Interviewer: The binder covers a patch of helices and neighboring loops on NarJ, a probable nitrate reductase molybdenum cofactor assembly chaperone from Bacillus subtilis.

The target sequence is: MNTTDRQITFSALSCLLSYPDEEWRAELPDWKALIQEIGNRQIREKLLHFFETSASYSPEALIEHYVYTFDFGKKTNMYVTYFNSGEQRERGIELLHLKNTYEQSGFLPTEKELPDYLPLMLEFAAAAEIEAARSVFEKYLSNVRELASRLEKNDSIYAELLHVLLAALENIGVRESVEGAVQA

The starting minibinder, 70 residues long, is: MEIVERLDFRLALPFLNVRFTPLPDGRVRVEPAHSFFPPPYPELLGRIMPREEAERIVEEALRAAEERDR

Backbone model:
């Protein structure tokens, strides 16, 4: 996956996984045009398919689906480290690690969200150098797989976006770390 | 570079975190994009420039990103 494909793919995922308000809907035609520039056919086609699937929902129904999935769903929320071990000290260490990764690359996140908010992580992975993009996800590949699996079980349209994310992570060379390899 | 042809779409470009908003006279205004990170070139915000200058800025940013990844 070249730099251009990475930047478009991770930026599109960041935006498409965000709350589907009126601004989100107004931006869809521009995202669809940018996604056409992705060289990886499988990623491009899956991202384009999401526009067809989301268009089958009214704006109100899509918002209800988003809220049900990510605000009320069991272990389907957007904070990647939230469901690790349950130890607050351990999660605090993970959040500090993520923040340090951003800062070491010259990215100082705003205080709008916690460092493990998936759309924030995706925006970083789009904009930063490729090694930094790998390092932000390498410990959480199993978390992303679990989220994708749960979204599939719930028949969520967002499952497809998580499958694109998994494919993109593989394409940039993210592998499950020894620390993250506790589940099968 | 095909991404440069899309400046009119007002999308946040991931390596600039700004939007290039077209004006009626054919120039563009640089506006903030929604982002969890400050733009890497904050001096661009609020500038109005010919479209060709905005295209050069995008091309240079993309080339720099490609060099980082080598």

What is that surface like?

Designer: It mixes aromatic and aliphatic side chains with polar and charged ones, many of them acidic. All structures and binding outcomes here are computed, with no experiment behind them.

Interviewer: The starting design is our template, the best so far. What happens with S to R at position 35 and D to R at position 69?

Designer: The candidate is predicted to bind more weakly, so the template stays. In the binder's loop, R35 forms a salt bridge with target E123 and reaches S14 and S18, but drops serine's backbone hydrogen bond to K112. In the second helix, R69 trades a salt bridge with target R6 and a hydrogen bond to T3 for a bridge to E129. The pose shifts, and neither swap can be blamed alone.

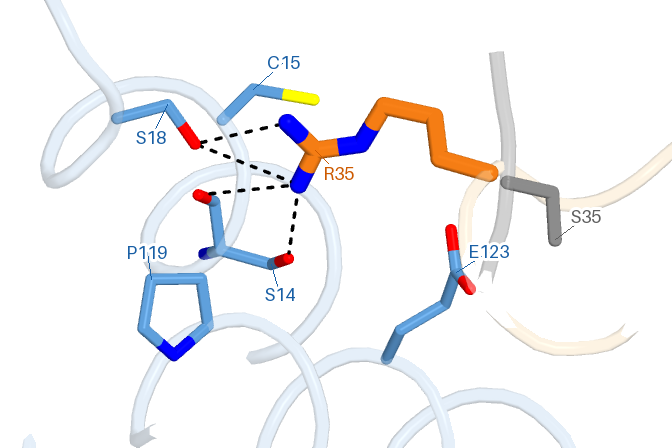
S to R at position 35, with the old side chain gray, the new one orange, and target residues including S14, S18 and E123 blue. Dashes in these pictures mark polar contacts in a single prediction; the text follows the consensus of the predictions, so the two can differ.

Interviewer: And F to R at position 9, P to Y at position 14 and L to H at position 62?

Designer: This underperforms the template in silico. In the binder's first helix, R9 gains salt bridges to target E27 and D30, while Y14 keeps proline's contacts with Q7 and S11, adds I8 and L34, and leaves A126. Binder H62 has no stable partner. The binder shifts and loses contacts elsewhere, which may outweigh those gains.

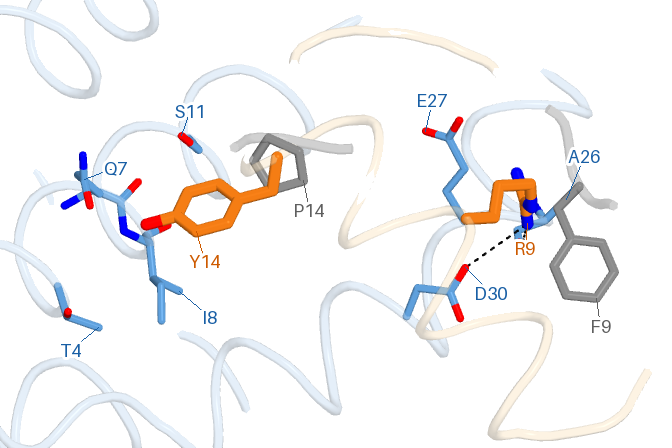
P to Y at position 14 and F to R at position 9, near target Q7, I8, E27 and D30, with the old binder overlaid on the new pose.

Interviewer: What about N to G at position 17 with P to E at position 38?

Designer: Binding is predicted to be tighter, and this becomes the template. Both sit in binder loops. N17 only grazes target E123, and G17 has no lasting contact. Where P38 brushes target L108 and T110, E38 rests against both and makes a backbone-to-backbone hydrogen bond with L108. Proline lacks a backbone NH, so replacing it plausibly permits that pairing, though glycine may also contribute.

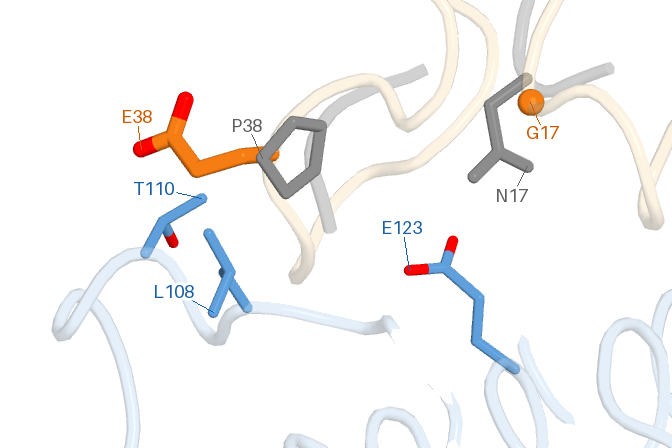
P to E at position 38 and N to G at position 17, with target L108, T110 and E123.

Interviewer: How does I to V at position 3 fare?

Designer: It probably underperforms in silico and is not kept. In this loop, I3 has no consistent partner, and the smaller valine merely skims target A33. Those contacts explain little.

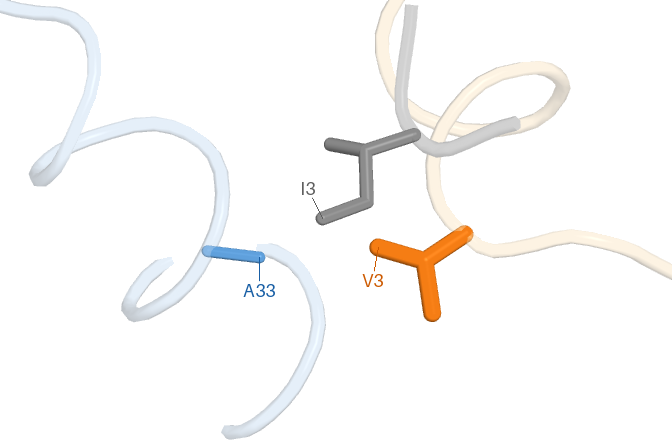
I to V at position 3 near target A33, with the old binder overlaid on the new pose.

Interviewer: And I to V at position 3 together with R to D at position 6 and L to E at position 45?

Designer: By the model, this candidate is more likely to bind, and all three swaps carry forward. None of the new loop residues holds onto the target, and the salt bridge from binder R6 to target D30 disappears. Meanwhile, binder L13 meets target W31, and binder P14 engages Q7 and L34. The benefit may be indirect, through a resettled first helix.

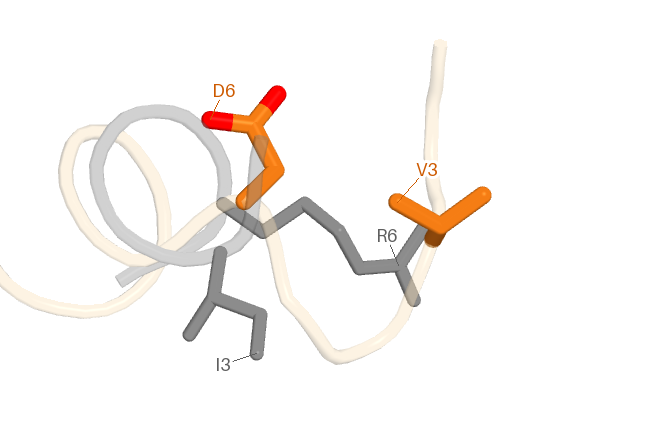
I to V at position 3 and R to D at position 6, with the old binder overlaid and no target residue close enough to draw.

Interviewer: What comes of P to L at position 14 and F to I at position 37?

Designer: The model makes it far less likely to bind and cannot place it reliably. In the template, binder F37 nestles among target Y102, F107, L108, P109, L120, E123 and F124. Isoleucine may fill that largely hydrophobic pocket poorly, but the swap at position 14 could matter too.

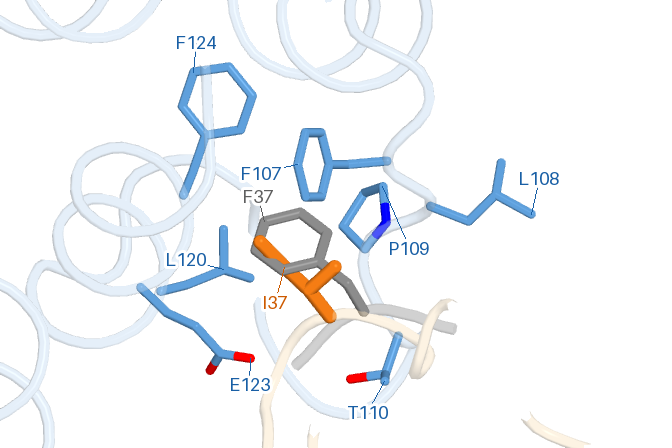
F to I at position 37, with target residues including F107, L108, L120 and F124.

Interviewer: What about E to L at position 38?

Designer: Predicted binding is far weaker. Leucine preserves the backbone bond to target L108 and adds contact with T110, so the local contacts don't explain the drop. The binder's first helix also changes partners, with L13 leaving target W31.

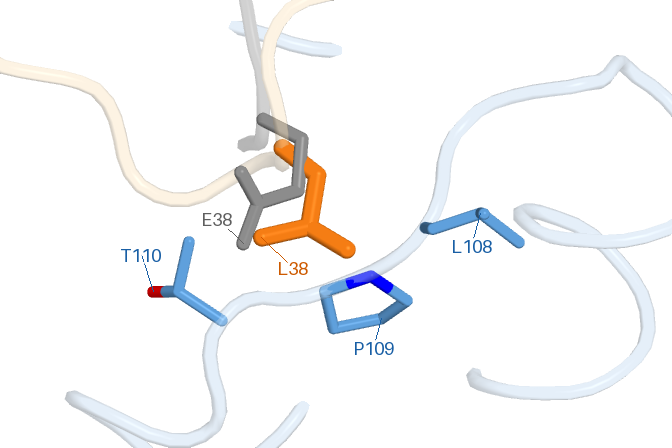
E to L at position 38, beside target L108, P109 and T110.

Interviewer: And L to A at position 13, P to L at position 14 and S to R at position 35?

Designer: That combination underperforms in silico. The short A13 loses leucine's contact with target W31. Binder L14 picks up W31 but gives up Q7 and L34, while binder R35 again reaches S14 and S18. A poorer hydrophobic fit along the first helix is one possible cause.

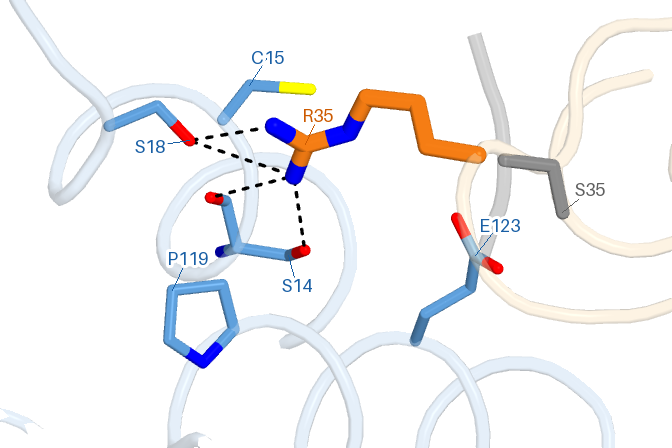
S to R at position 35, with target S14, C15, S18, P119 and E123.

Interviewer: How about E to K at position 38?

Designer: It is less likely to bind, by the model, so glutamate stays. Lysine keeps the same backbone bond and packing with target L108. The reversed charge might matter, but no salt bridge at this position accounts for it. Farther away, binder R10 loses its bridge to target D30.

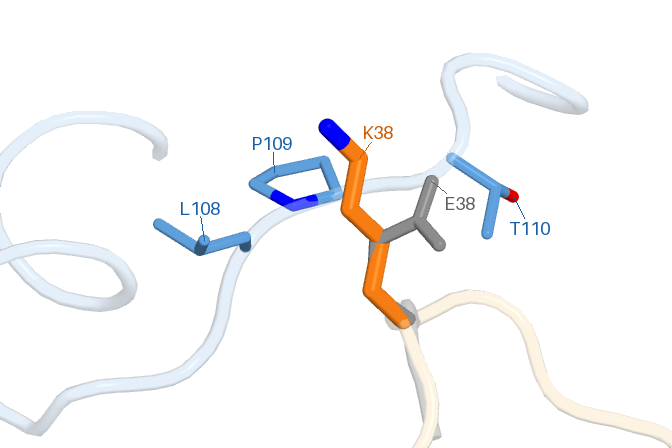
E to K at position 38, beside target L108, P109 and T110.

Interviewer: What happens with P to V at position 14, E to V at position 38 and Y to F at position 41?

Designer: Predicted binding is essentially unchanged, and the template stays. Binder V14 retains the backbone bond to target Q7 and contact with L34, adding I8, S11 and W31. V38 still pairs with target L108, and neither ring at binder position 41 engages the target. The swaps could each be neutral or could offset one another.

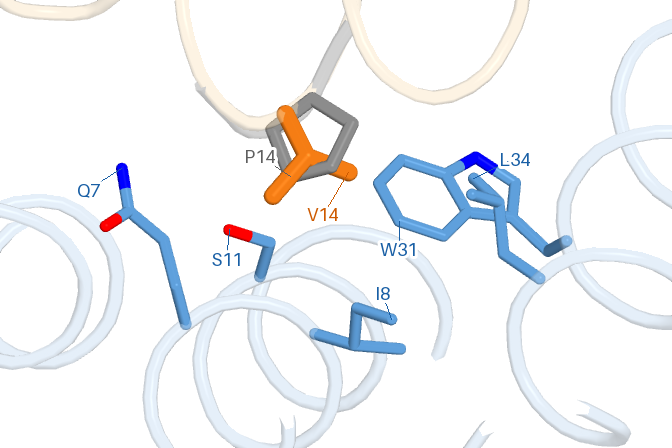
P to V at position 14, among target Q7, I8, S11, W31 and L34.

Interviewer: And E to Q at position 38, L to Y at position 62 and R to E at position 68?

Designer: This underperforms by a wide margin in silico. Binder Q38 keeps the pairing with target L108, and Y62 newly meets target T4. Binder R68, despite lying near the target's positive R6, hydrogen-bonds to Q7 and the backbone of A127, whereas E68 makes only glancing contacts. Losing those bonds may hurt, though position 38 is sensitive too.

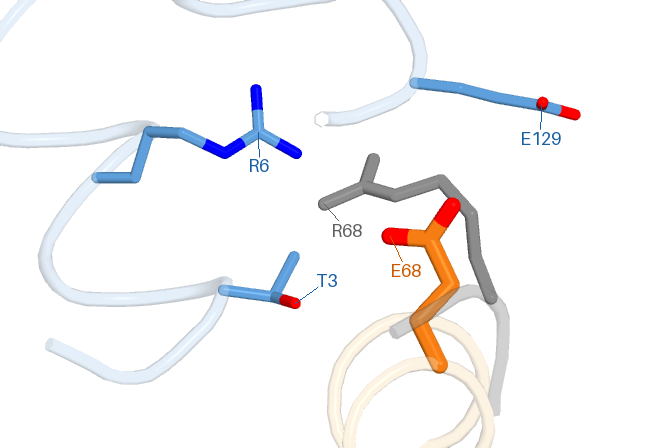
R to E at position 68 near target T3, R6 and E129, with the old binder overlaid on the new pose.

Interviewer: What about F to Y at position 36?

Designer: The candidate is predicted to bind slightly more tightly and becomes the template. This loop residue keeps its ring against target E113, Y117, P119 and L120, and its backbone bonds to T110 and E123. Tyrosine's hydroxyl adds a hydrogen bond to target S18, a likely source of the small gain.

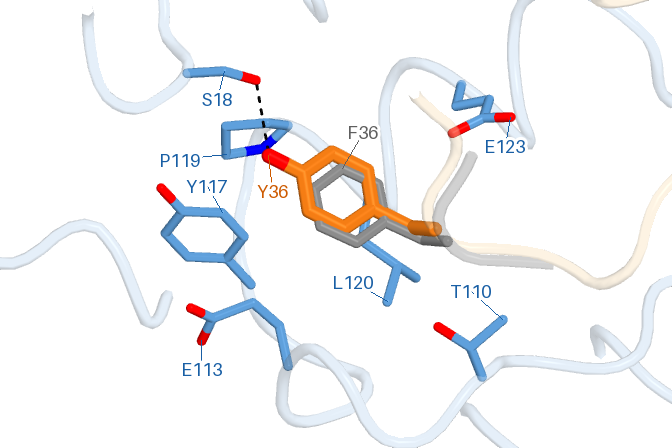
F to Y at position 36, with target residues including S18, Y117, P119 and L120.

Interviewer: How does D to L at position 69 fare?

Designer: It is far less likely to bind, by the model. Aspartate hydrogen-bonds to target T3 and forms a salt bridge with target R6. Leucine lies against T3, Q7, A127 and A128 but can make neither side-chain bond, suggesting that hydrophobic contact is a poor substitute here.

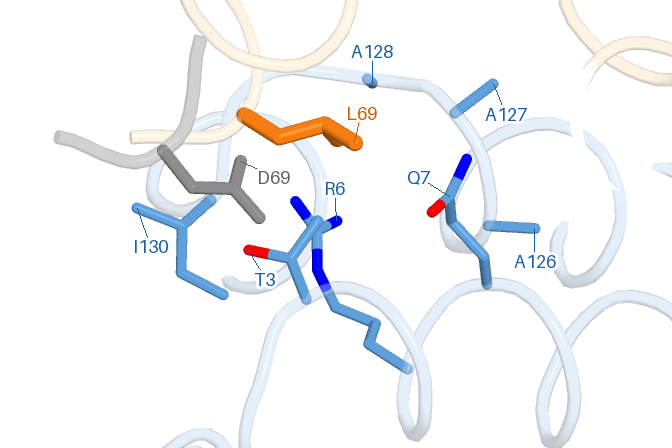
D to L at position 69, with target residues including T3, R6, Q7 and A127.

Interviewer: And S to L at position 35 with Y to Q at position 36?

Designer: The prediction is weaker binding. Binder L35 touches target E123 but loses serine's hydrogen bonds to it and to K112. Binder Q36 keeps its backbone bonds while losing target S18, E113 and P119. Either the missing ring or the lost polar bonds could be responsible.

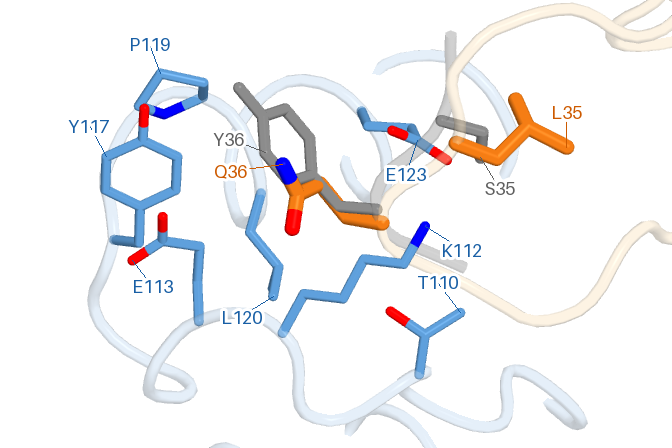
Y to Q at position 36 and S to L at position 35, near target K112, Y117, P119 and E123.

Interviewer: What comes of S to K at position 35 and R to W at position 68?

Designer: In silico, it underperforms badly. Binder K35 holds target E123 only through its backbone and lets go of K112. Binder W68 leans on target A128 and E129 without arginine's hydrogen bonds to Q7 and A127. Both sites lose polar interactions, so either may contribute.

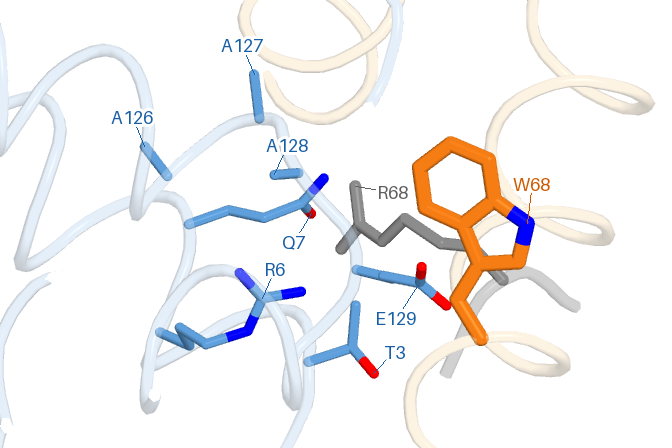
R to W at position 68, with target residues including Q7, A127, A128 and E129.

Interviewer: Which design comes out best overall?

Designer: It is the template that gains Y36: MEVVEDLDFRLALPFLGVRFTPLPDGRVRVEPAHSYFEPPYPELEGRIMPREEAERIVEEALRAAEERDR

It carries I to V at position 3, R to D at position 6, N to G at position 17, F to Y at position 36, P to E at position 38 and L to E at position 45. It far outperforms the starting design in silico, with a confidently modeled interface.

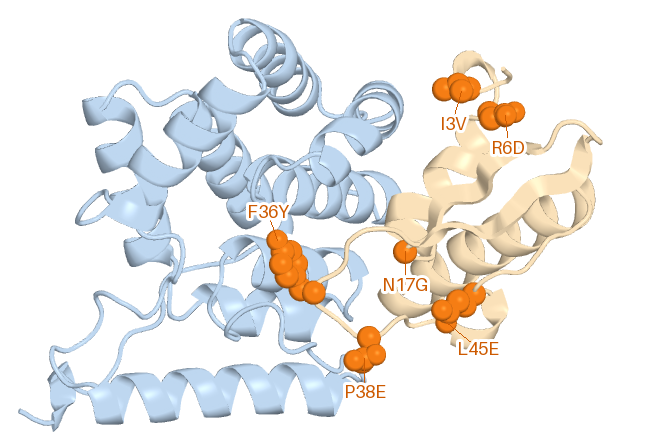
The final complex, with the target pale blue, the binder pale orange and side chains that differ from the start as orange spheres.

Interviewer: So what does this target want from a binder?

Designer: The predictions favor an aromatic pair in the binder's loop, with F37 in the hydrophobic pocket and Y36 reaching target S18. On either side they favor a small, polar S35 and an E38 whose backbone pairs with target L108. Leucine or lysine at 38 lowers predicted binding even with that pairing intact.

Along the binder's first helix, they favor nonpolar L11, L13 and P14 around target W31 and L34, with binder R10 bridging to D30. In the second helix, they favor an acidic D69 facing target T3 and R6, and R68 donating hydrogen bonds to target Q7 and A127.

They argue against trading the acid at 69 for leucine. More tentatively, because those swaps come only in combinations, they discourage enlarging position 35, removing either aromatic ring or replacing R68.